The target is a DUF4102 domain-containing protein from Gammaproteobacteria.

Target sequence: MYIDHDCVEWVKGLYSNPSNSSSTELEVSDTEIIGLKNLSGKTGNKRFLLRYKFNTRKCSITIGRFPDIDINQARKVVRKYKGMIADGIEPKV

Starting minibinder: SADDDLAEAISEMLWVLEDIEENGGKVKKDDIDFIKEKIAEASGEARELYERFLAMLEKAYEAQQNS

Co-folded model of the target and the binder:
């Protein structure tokens, strides 16, 4: 049995906008660094996430929260992590 | 915060669904392993969402092995 349509609709429904609120995008991809994602919660809390695949395995790492770090600081961290991944070192502790 | 924890959980689950769709609707073991890893890192409502999602993935995966 394949993953069913009800599962897909359930997940998509978790980030639905109330009828009277502005739309906020859940996830925006960074235009400079592949795999760097900017996530926004419904109340406006934001965080940065790196997504990548390591030997075909899905991996993700929380980089930090805005405004504790900004996009330029997040990019610096991700560049370091990508260097580690290229050396065969997984950056997660 | 709980707000951005939930955003991350929803975004991670959507990423898994995208991969499943690209794989002809079939769940892979690494989809399951990825969500288990997220559960180990998560707490509160975000963890509950991941656990519900994992149950759906495991049900589909087991059914695929019997077809």

All structures and binding outcomes described here are computational predictions, and none has been measured.

## Variant 1: L57->A

L57, in the binder's third helix, only grazes target I3. Trimming it to alanine is predicted to impair binding. A57 keeps the marginal contact, while far away binder D3 loses its hydrogen bonds to target N45. The leucine may support the binder's own fold, since the local contacts explain little. The starting design remains the incumbent, the best design so far.

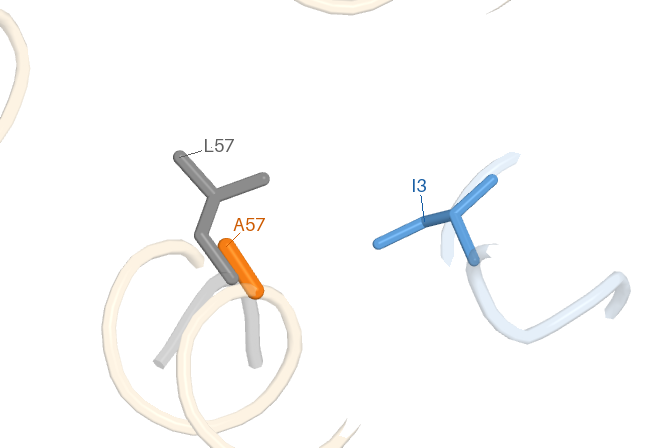
L57->A beside target I3, with the old side chain in gray, the new one in orange and the target in blue. These views use one predicted model apiece and draw its polar contacts as dashes; a bond that most other predictions lack is treated as absent in the text.

## Variant 2: D3->E + E12->F

In helix 1, binder D3 hydrogen-bonds to the target backbone from K42 through N45. Binder E12 forms a salt bridge with target R51 and a hydrogen bond with target S60. The pair of mutations comes out behind in the prediction. E3 keeps hydrogen bonds only to target K42 and T43, and F12 rests against target S60 without either polar link. Either loss could be responsible.

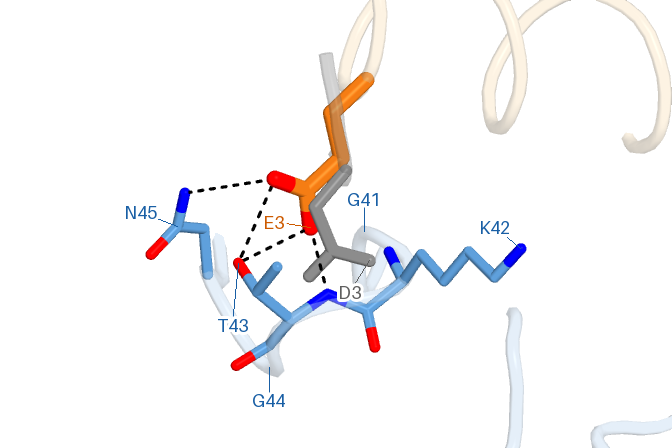
D3->E with target residues G41 through N45.

## Variant 3: D3->E

The aspartate that grips the target's G41 to N45 turn now changes alone. This is predicted to be strongly deleterious. E3 merely lies against target K42, with every hydrogen bond gone. One extra methylene probably pushes the carboxylate past the backbone groups that hold aspartate. The contacts do not reveal why the same mutation fares less badly alongside E12->F.

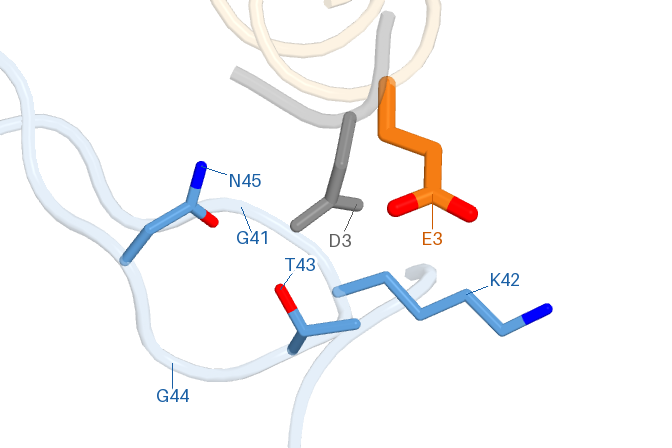
D3->E at the target turn formed by G41, K42, T43, G44 and N45.

## Variant 4: L17->I + R52->I

Binder L17 sits against target V8 and V11, and binder R52 lies on target W10. Together, the two isoleucines are expected to hurt considerably. Both keep the same partners, yet binder D3 and D4 lose contacts with target N45. Side chains that branch close to the backbone may fit these helices less well, although neither mutation can be singled out.

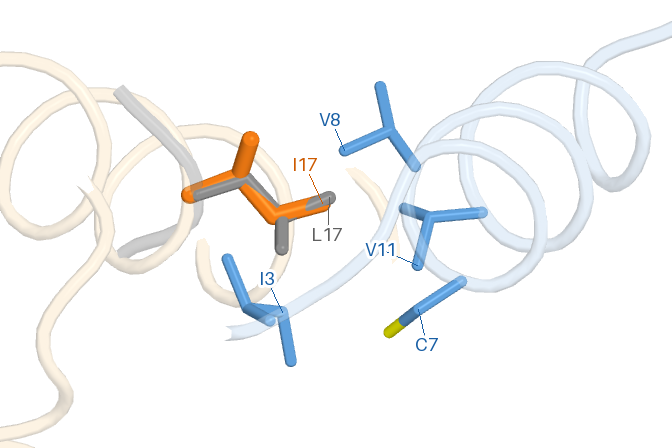
L17->I among target I3, C7, V8 and V11.

## Variant 5: E41->R

E41, in the binder's second helix, forms a salt bridge with target K92. Reversing its charge is predicted to destabilize the complex. R41 finds no lasting partner, and binder D3 again loses its hydrogen bonds to target N45. A plausible cause is that arginine puts a positive charge near a lysine, where there had been an attraction.

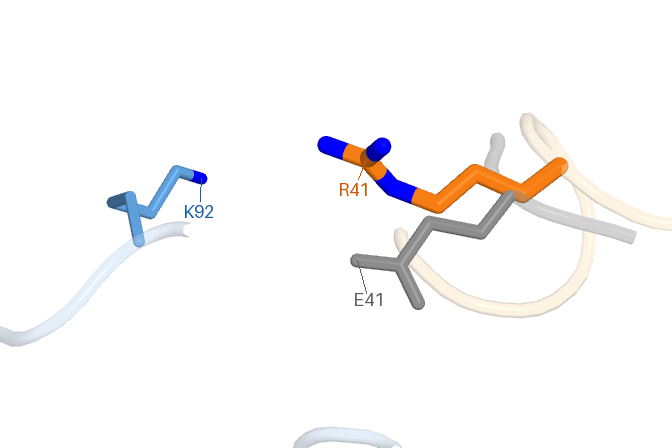
E41->R and target K92.

## Variant 6: G24->L

G24 lies in the binder loop after helix 1 and brushes target Y2. With leucine here, the design falls behind in the prediction. L24 makes no consistent contact with the target, so its bulk goes unused. Glycine can adopt backbone angles that are costly for other residues, and this loop may depend on that freedom.

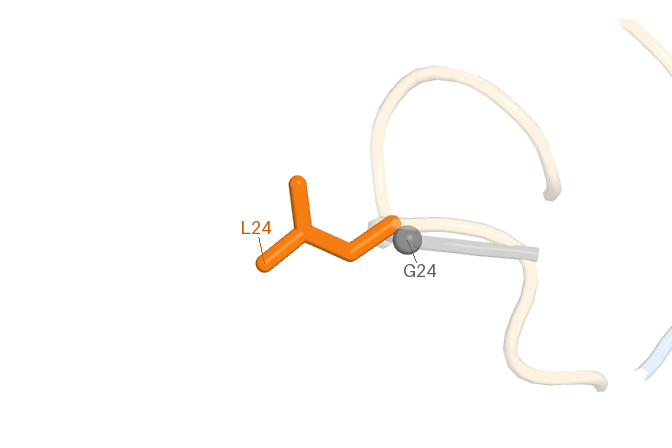
G24->L, with no target residue near enough to be drawn.

## Variant 7: E37->W

Binder E37, in helix 2, also pairs with target K92. Tryptophan in its place is predicted to improve binding, and this variant becomes the incumbent. W37 itself only skims target S60, and the salt bridges from binder positions 37 and 41 to target K92 both disappear. However, binder D30 gains packing against target R57 and a hydrogen bond to the backbone of target K58, while binder L14 reaches target Y15. The benefit may therefore be indirect, arising from how the helices settle on the target.

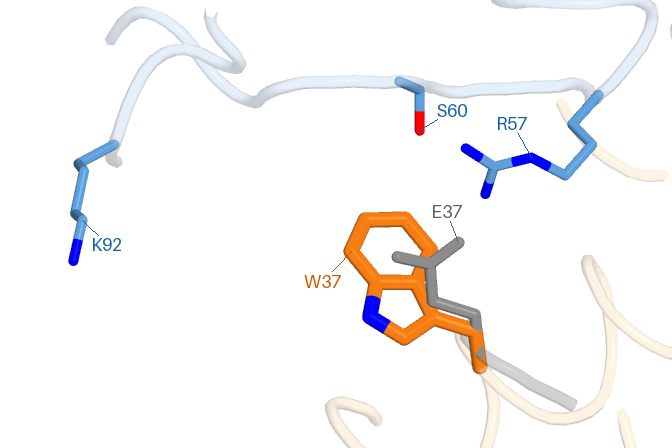
E37->W with target R57, S60 and K92.

## Variant 8: L57->Y + A60->S

On the incumbent, which now carries W37, binder A60 rests on target I3 and binder L57 lightly touches it. The double mutation is predicted to impair binding severely. Neither Y57 nor S60 holds a contact with the target. Adding bulk and two hydroxyl groups probably suits this small nonpolar patch poorly, though the share of each mutation is unknown.

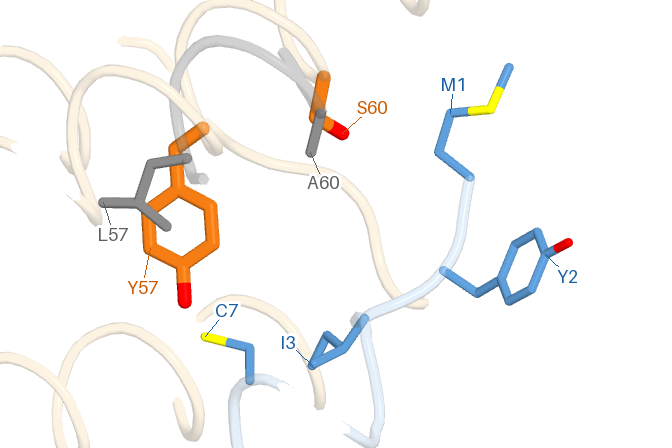
L57->Y + A60->S near target M1, Y2, I3 and C7.

## Variant 9: W15->F

Binder W15 spreads its indole ring across target R51, K53, K58 and C59. The phenylalanine variant comes out far behind in the prediction. F15 retains only target R51 and K58, and binder D3 loses hydrogen bonds to target G44 and N45. A smaller ring with no polar group may seat helix 1 differently, so the cost need not come from the lost local packing itself.

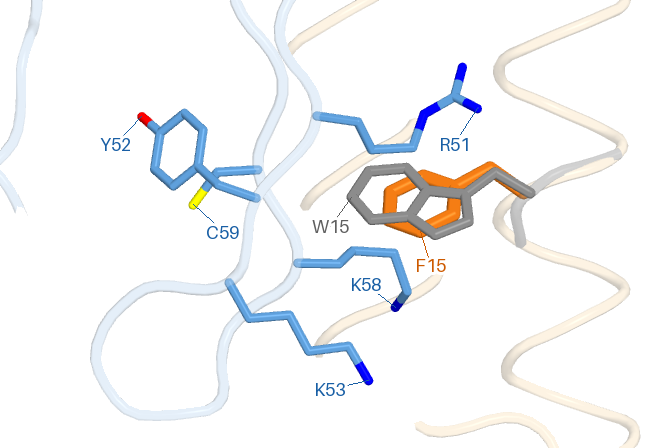
W15->F among target R51, Y52, K53, K58 and C59.

## Variant 10: K38->R + R52->V

Binder K38 donates a hydrogen bond to target S60, while binder R52 covers target W10. Changing both is expected to hurt badly. V52 still meets the tryptophan, but R38 has no stable partner, and binder D3 loses several bonds to the target backbone. The bulkier head of arginine may not fit where lysine does, or valine may weaken helix 3.

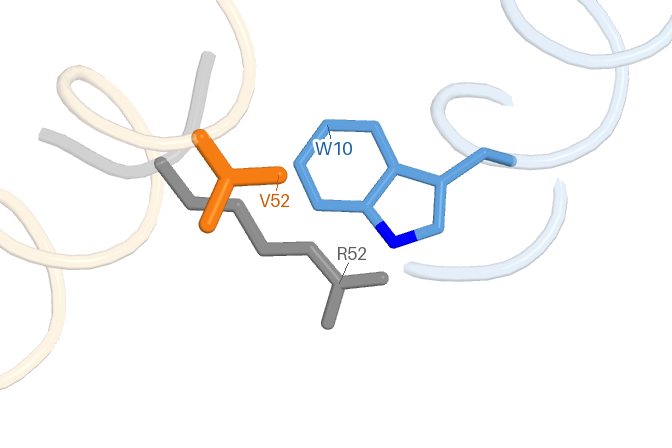
R52->V against target W10.

## Variant 11: E8->F + F34->E

Binder E8 lies against target L39 and forms a salt bridge with target R47. Binder F34 covers the target strand at K58, C59 and S60. Exchanging the two residue types is predicted to destabilize the complex greatly. F8 adds packing with target L49 but cannot form the salt bridge, and E34 scarcely reaches the strand. The swap seems to sacrifice both a charge pair and a broad packing surface.

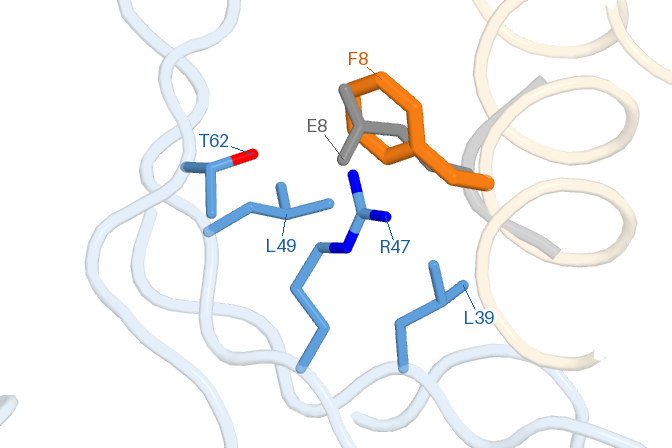
E8->F with target L39, R47, L49 and T62.

## Variant 12: W15->Y + E21->V

Binder W15 contacts target R51, K53, K58 and C59, whereas binder E21 has no regular partner. This combination is predicted to be neutral, so the incumbent stays. V21 remains free of the target, and binder D19 loses its salt bridge to target K53. Y15 keeps just target R51 and K58, as F15 does, but this time binder D3 retains its hydrogen bonds. The tyrosine hydroxyl or V21 may compensate for the smaller ring; the contacts do not say which.

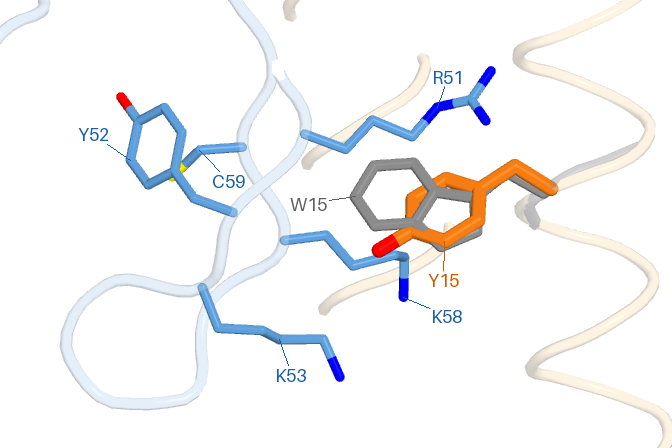
W15->Y beside target R51, Y52, K53, K58 and C59.

## Variant 13: E12->D

Binder E12 links target R51 and S60, and aspartate offers the same charge on a shorter arm. The mutation is predicted to be deleterious. D12 preserves the salt bridge but drops the hydrogen bond to target S60, and binder D3 loses bonds to target G44 and N45. For an acidic residue here, reach appears to matter.

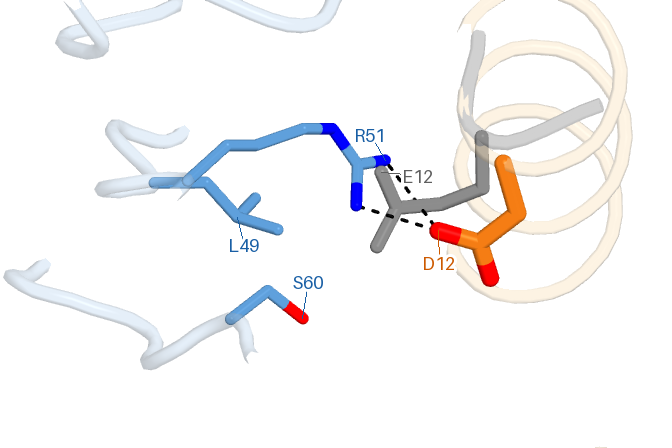
E12->D with target L49, R51 and S60.

## Variant 14: E8->M + L49->Y

Binder E8 engages target L39 and R47, and binder L49, in helix 3, nestles against target W10 and L14. The prediction puts this variant far behind the incumbent. Y49 keeps both partners. M8, like F8 earlier, gains target L49 and gives up the salt bridge to target R47. Both results suggest that extra nonpolar contact cannot replace this charge pair, although each variant carries a second mutation.

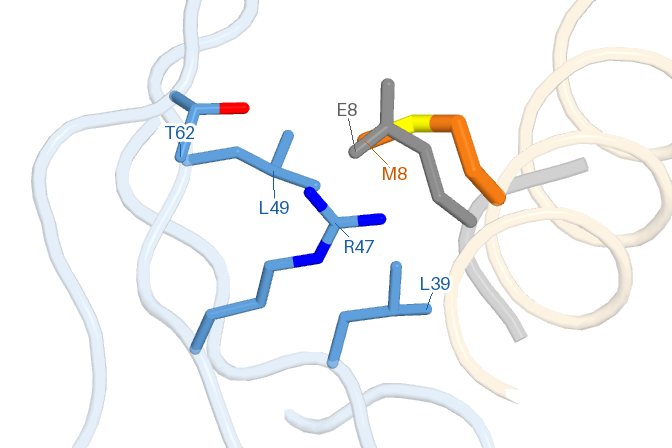
E8->M among target L39, R47, L49 and T62.

## Variant 15: K26->W + F34->D

The binder's loop residue K26 leans on target Y2, and its F34 spans target K58 to S60. These mutations are predicted to impair binding sharply. W26 hardly meets the tyrosine. D34 gains a salt bridge to target K58 and a hydrogen bond to its backbone, but leaves target C59 and S60 behind. Those polar links may not repay the loss of aromatic packing and the cost of stripping water from a carboxylate, though W26 could also contribute.

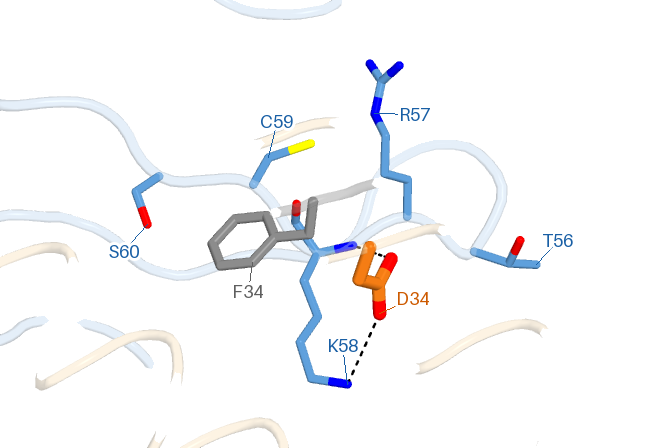
F34->D along target residues T56 through S60.

## Variant 16: L14->K + E21->F

In helix 1, binder L14 touches target V11 and Y15, while binder E21 makes no lasting contact. The two mutations together are predicted to stabilize the complex, and both join W37 in the new incumbent. F21 now sits against target V8, K14 keeps target Y15 but releases V11, and binder A7 reaches target L26. The phenylalanine plausibly extends the nonpolar interface, while lysine can still lay its hydrocarbon stem on a tyrosine ring. Neither is tested alone, so the credit belongs to the pair.

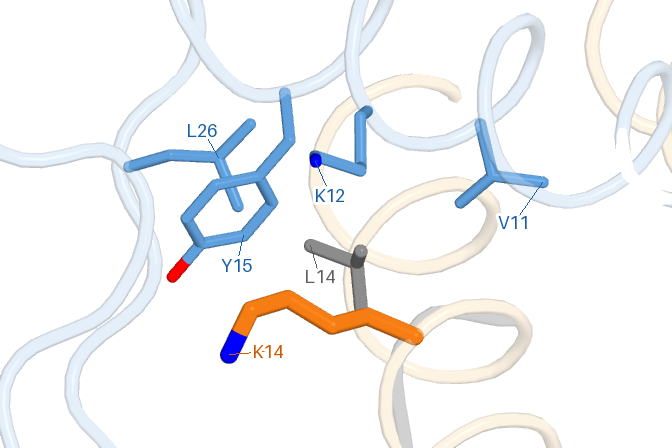
L14->K with target V11, K12, Y15 and L26.

## Variant 17: L17->V

Binder L17 contacts target V8 and V11 in the new incumbent. Shortening it to valine is expected to make little difference, and the mutation is not carried forward. V17 keeps both partners, with no changes elsewhere. The site apparently tolerates a smaller branched residue, so branching at position 17 is unlikely to explain variant 4 by itself.

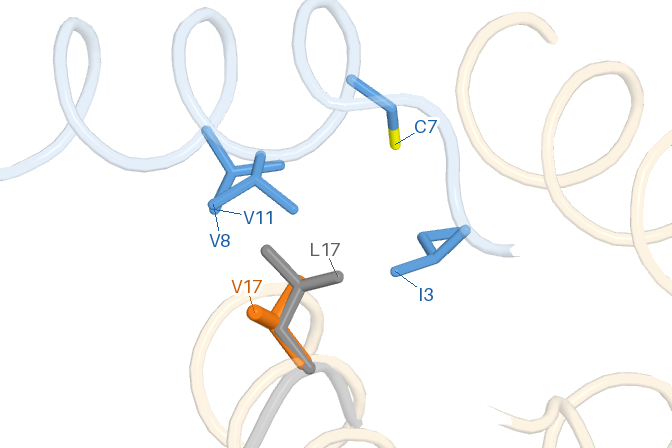
L17->V near target I3, C7, V8 and V11.

## Variant 18: D3->E + E12->A

Binder D3 still holds the target's G41 to N45 turn, and binder E12 still joins target R51 and S60. Mutating both is predicted to be highly deleterious. E3 touches only target K42, A12 has no steady partner, and binder D5 loses its salt bridge to target R47. D3->E is very costly alone in variant 3, so it could account for much of this result.

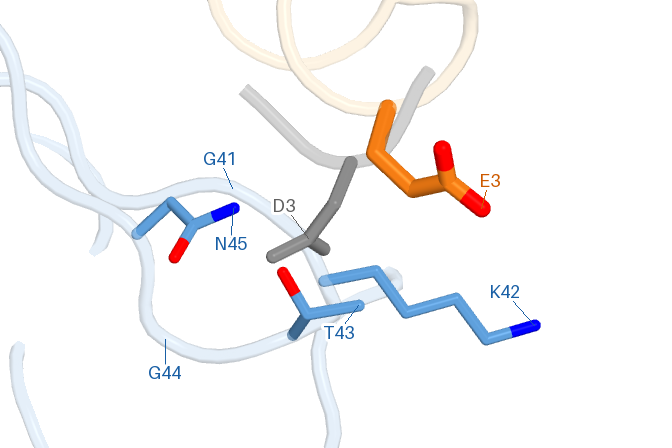
D3->E beside the target segment from G41 to N45.

## Variant 19: E12->S + G25->L

Binder E12 bonds to target R51 and S60, and binder G25 makes a backbone-to-backbone hydrogen bond with target I3. This variant is expected to hurt binding substantially. S12 offers just a hydrogen bond to target R51. L25 lies against target Y2, but the backbone bond is gone. The missing charge and a reshaped loop are both plausible causes.

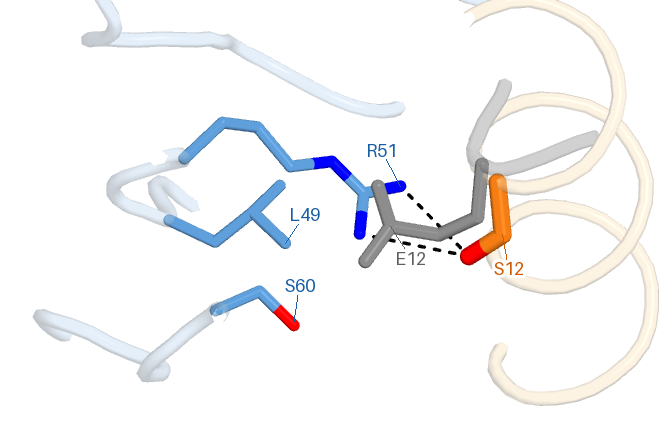
E12->S next to target L49, R51 and S60.

## The final design and what the target wants

The best design overall is variant 16, which carries L14->K + E21->F + E37->W. It comes out far ahead of the starting design in the prediction, and its interface is modelled with confidence.

Final sequence: SADDDLAEAISEMKWVLEDIFENGGKVKKDDIDFIKWKIAEASGEARELYERFLAMLEKAYEAQQNS

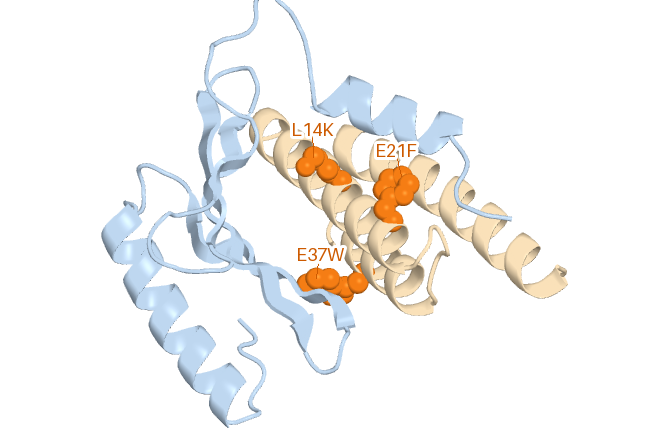
The final complex, with the target in pale blue, the binder in pale orange and the side chains that differ from the start as orange spheres.

The predictions favor an acidic start to helix 1, above all an aspartate at binder position 3 to hold the target's G41 to N45 turn. Every variant that falls behind loses some of this residue's hydrogen bonds, even when the mutation is distant, so they may signal how well the whole binder is seated. Binder D4, D5 and E8 complement target R47, and the first two also reach target R65. At binder position 12, glutamate spans target R51 and S60 and is favored over aspartate.

Around target K58, the favored designs combine aromatic rings at binder positions 15 and 34 with the acidic binder residues D19, D30 and D31. Tryptophan is strongly preferred to phenylalanine at 15, while tyrosine is tolerated together with V21. Tryptophan is also preferred to glutamate at 37, despite making little direct contact.

The target's helix bearing V8, W10 and V11 is met by nonpolar side chains at binder positions 13, 17, 49, 53 and 56. The predictions favor extending this patch with F21, accompanied by K14. Nearby, they favor keeping the binder's loop glycines 24 and 25, along with its L57 and A60 beside target I3.

The changes to avoid, according to the predictions, are lengthening binder D3 and placing arginine at binder position 41. On the less direct evidence of paired mutations, they also disfavor removing the charge at binder position 8, making position 34 acidic, and replacing binder R52 with isoleucine or valine.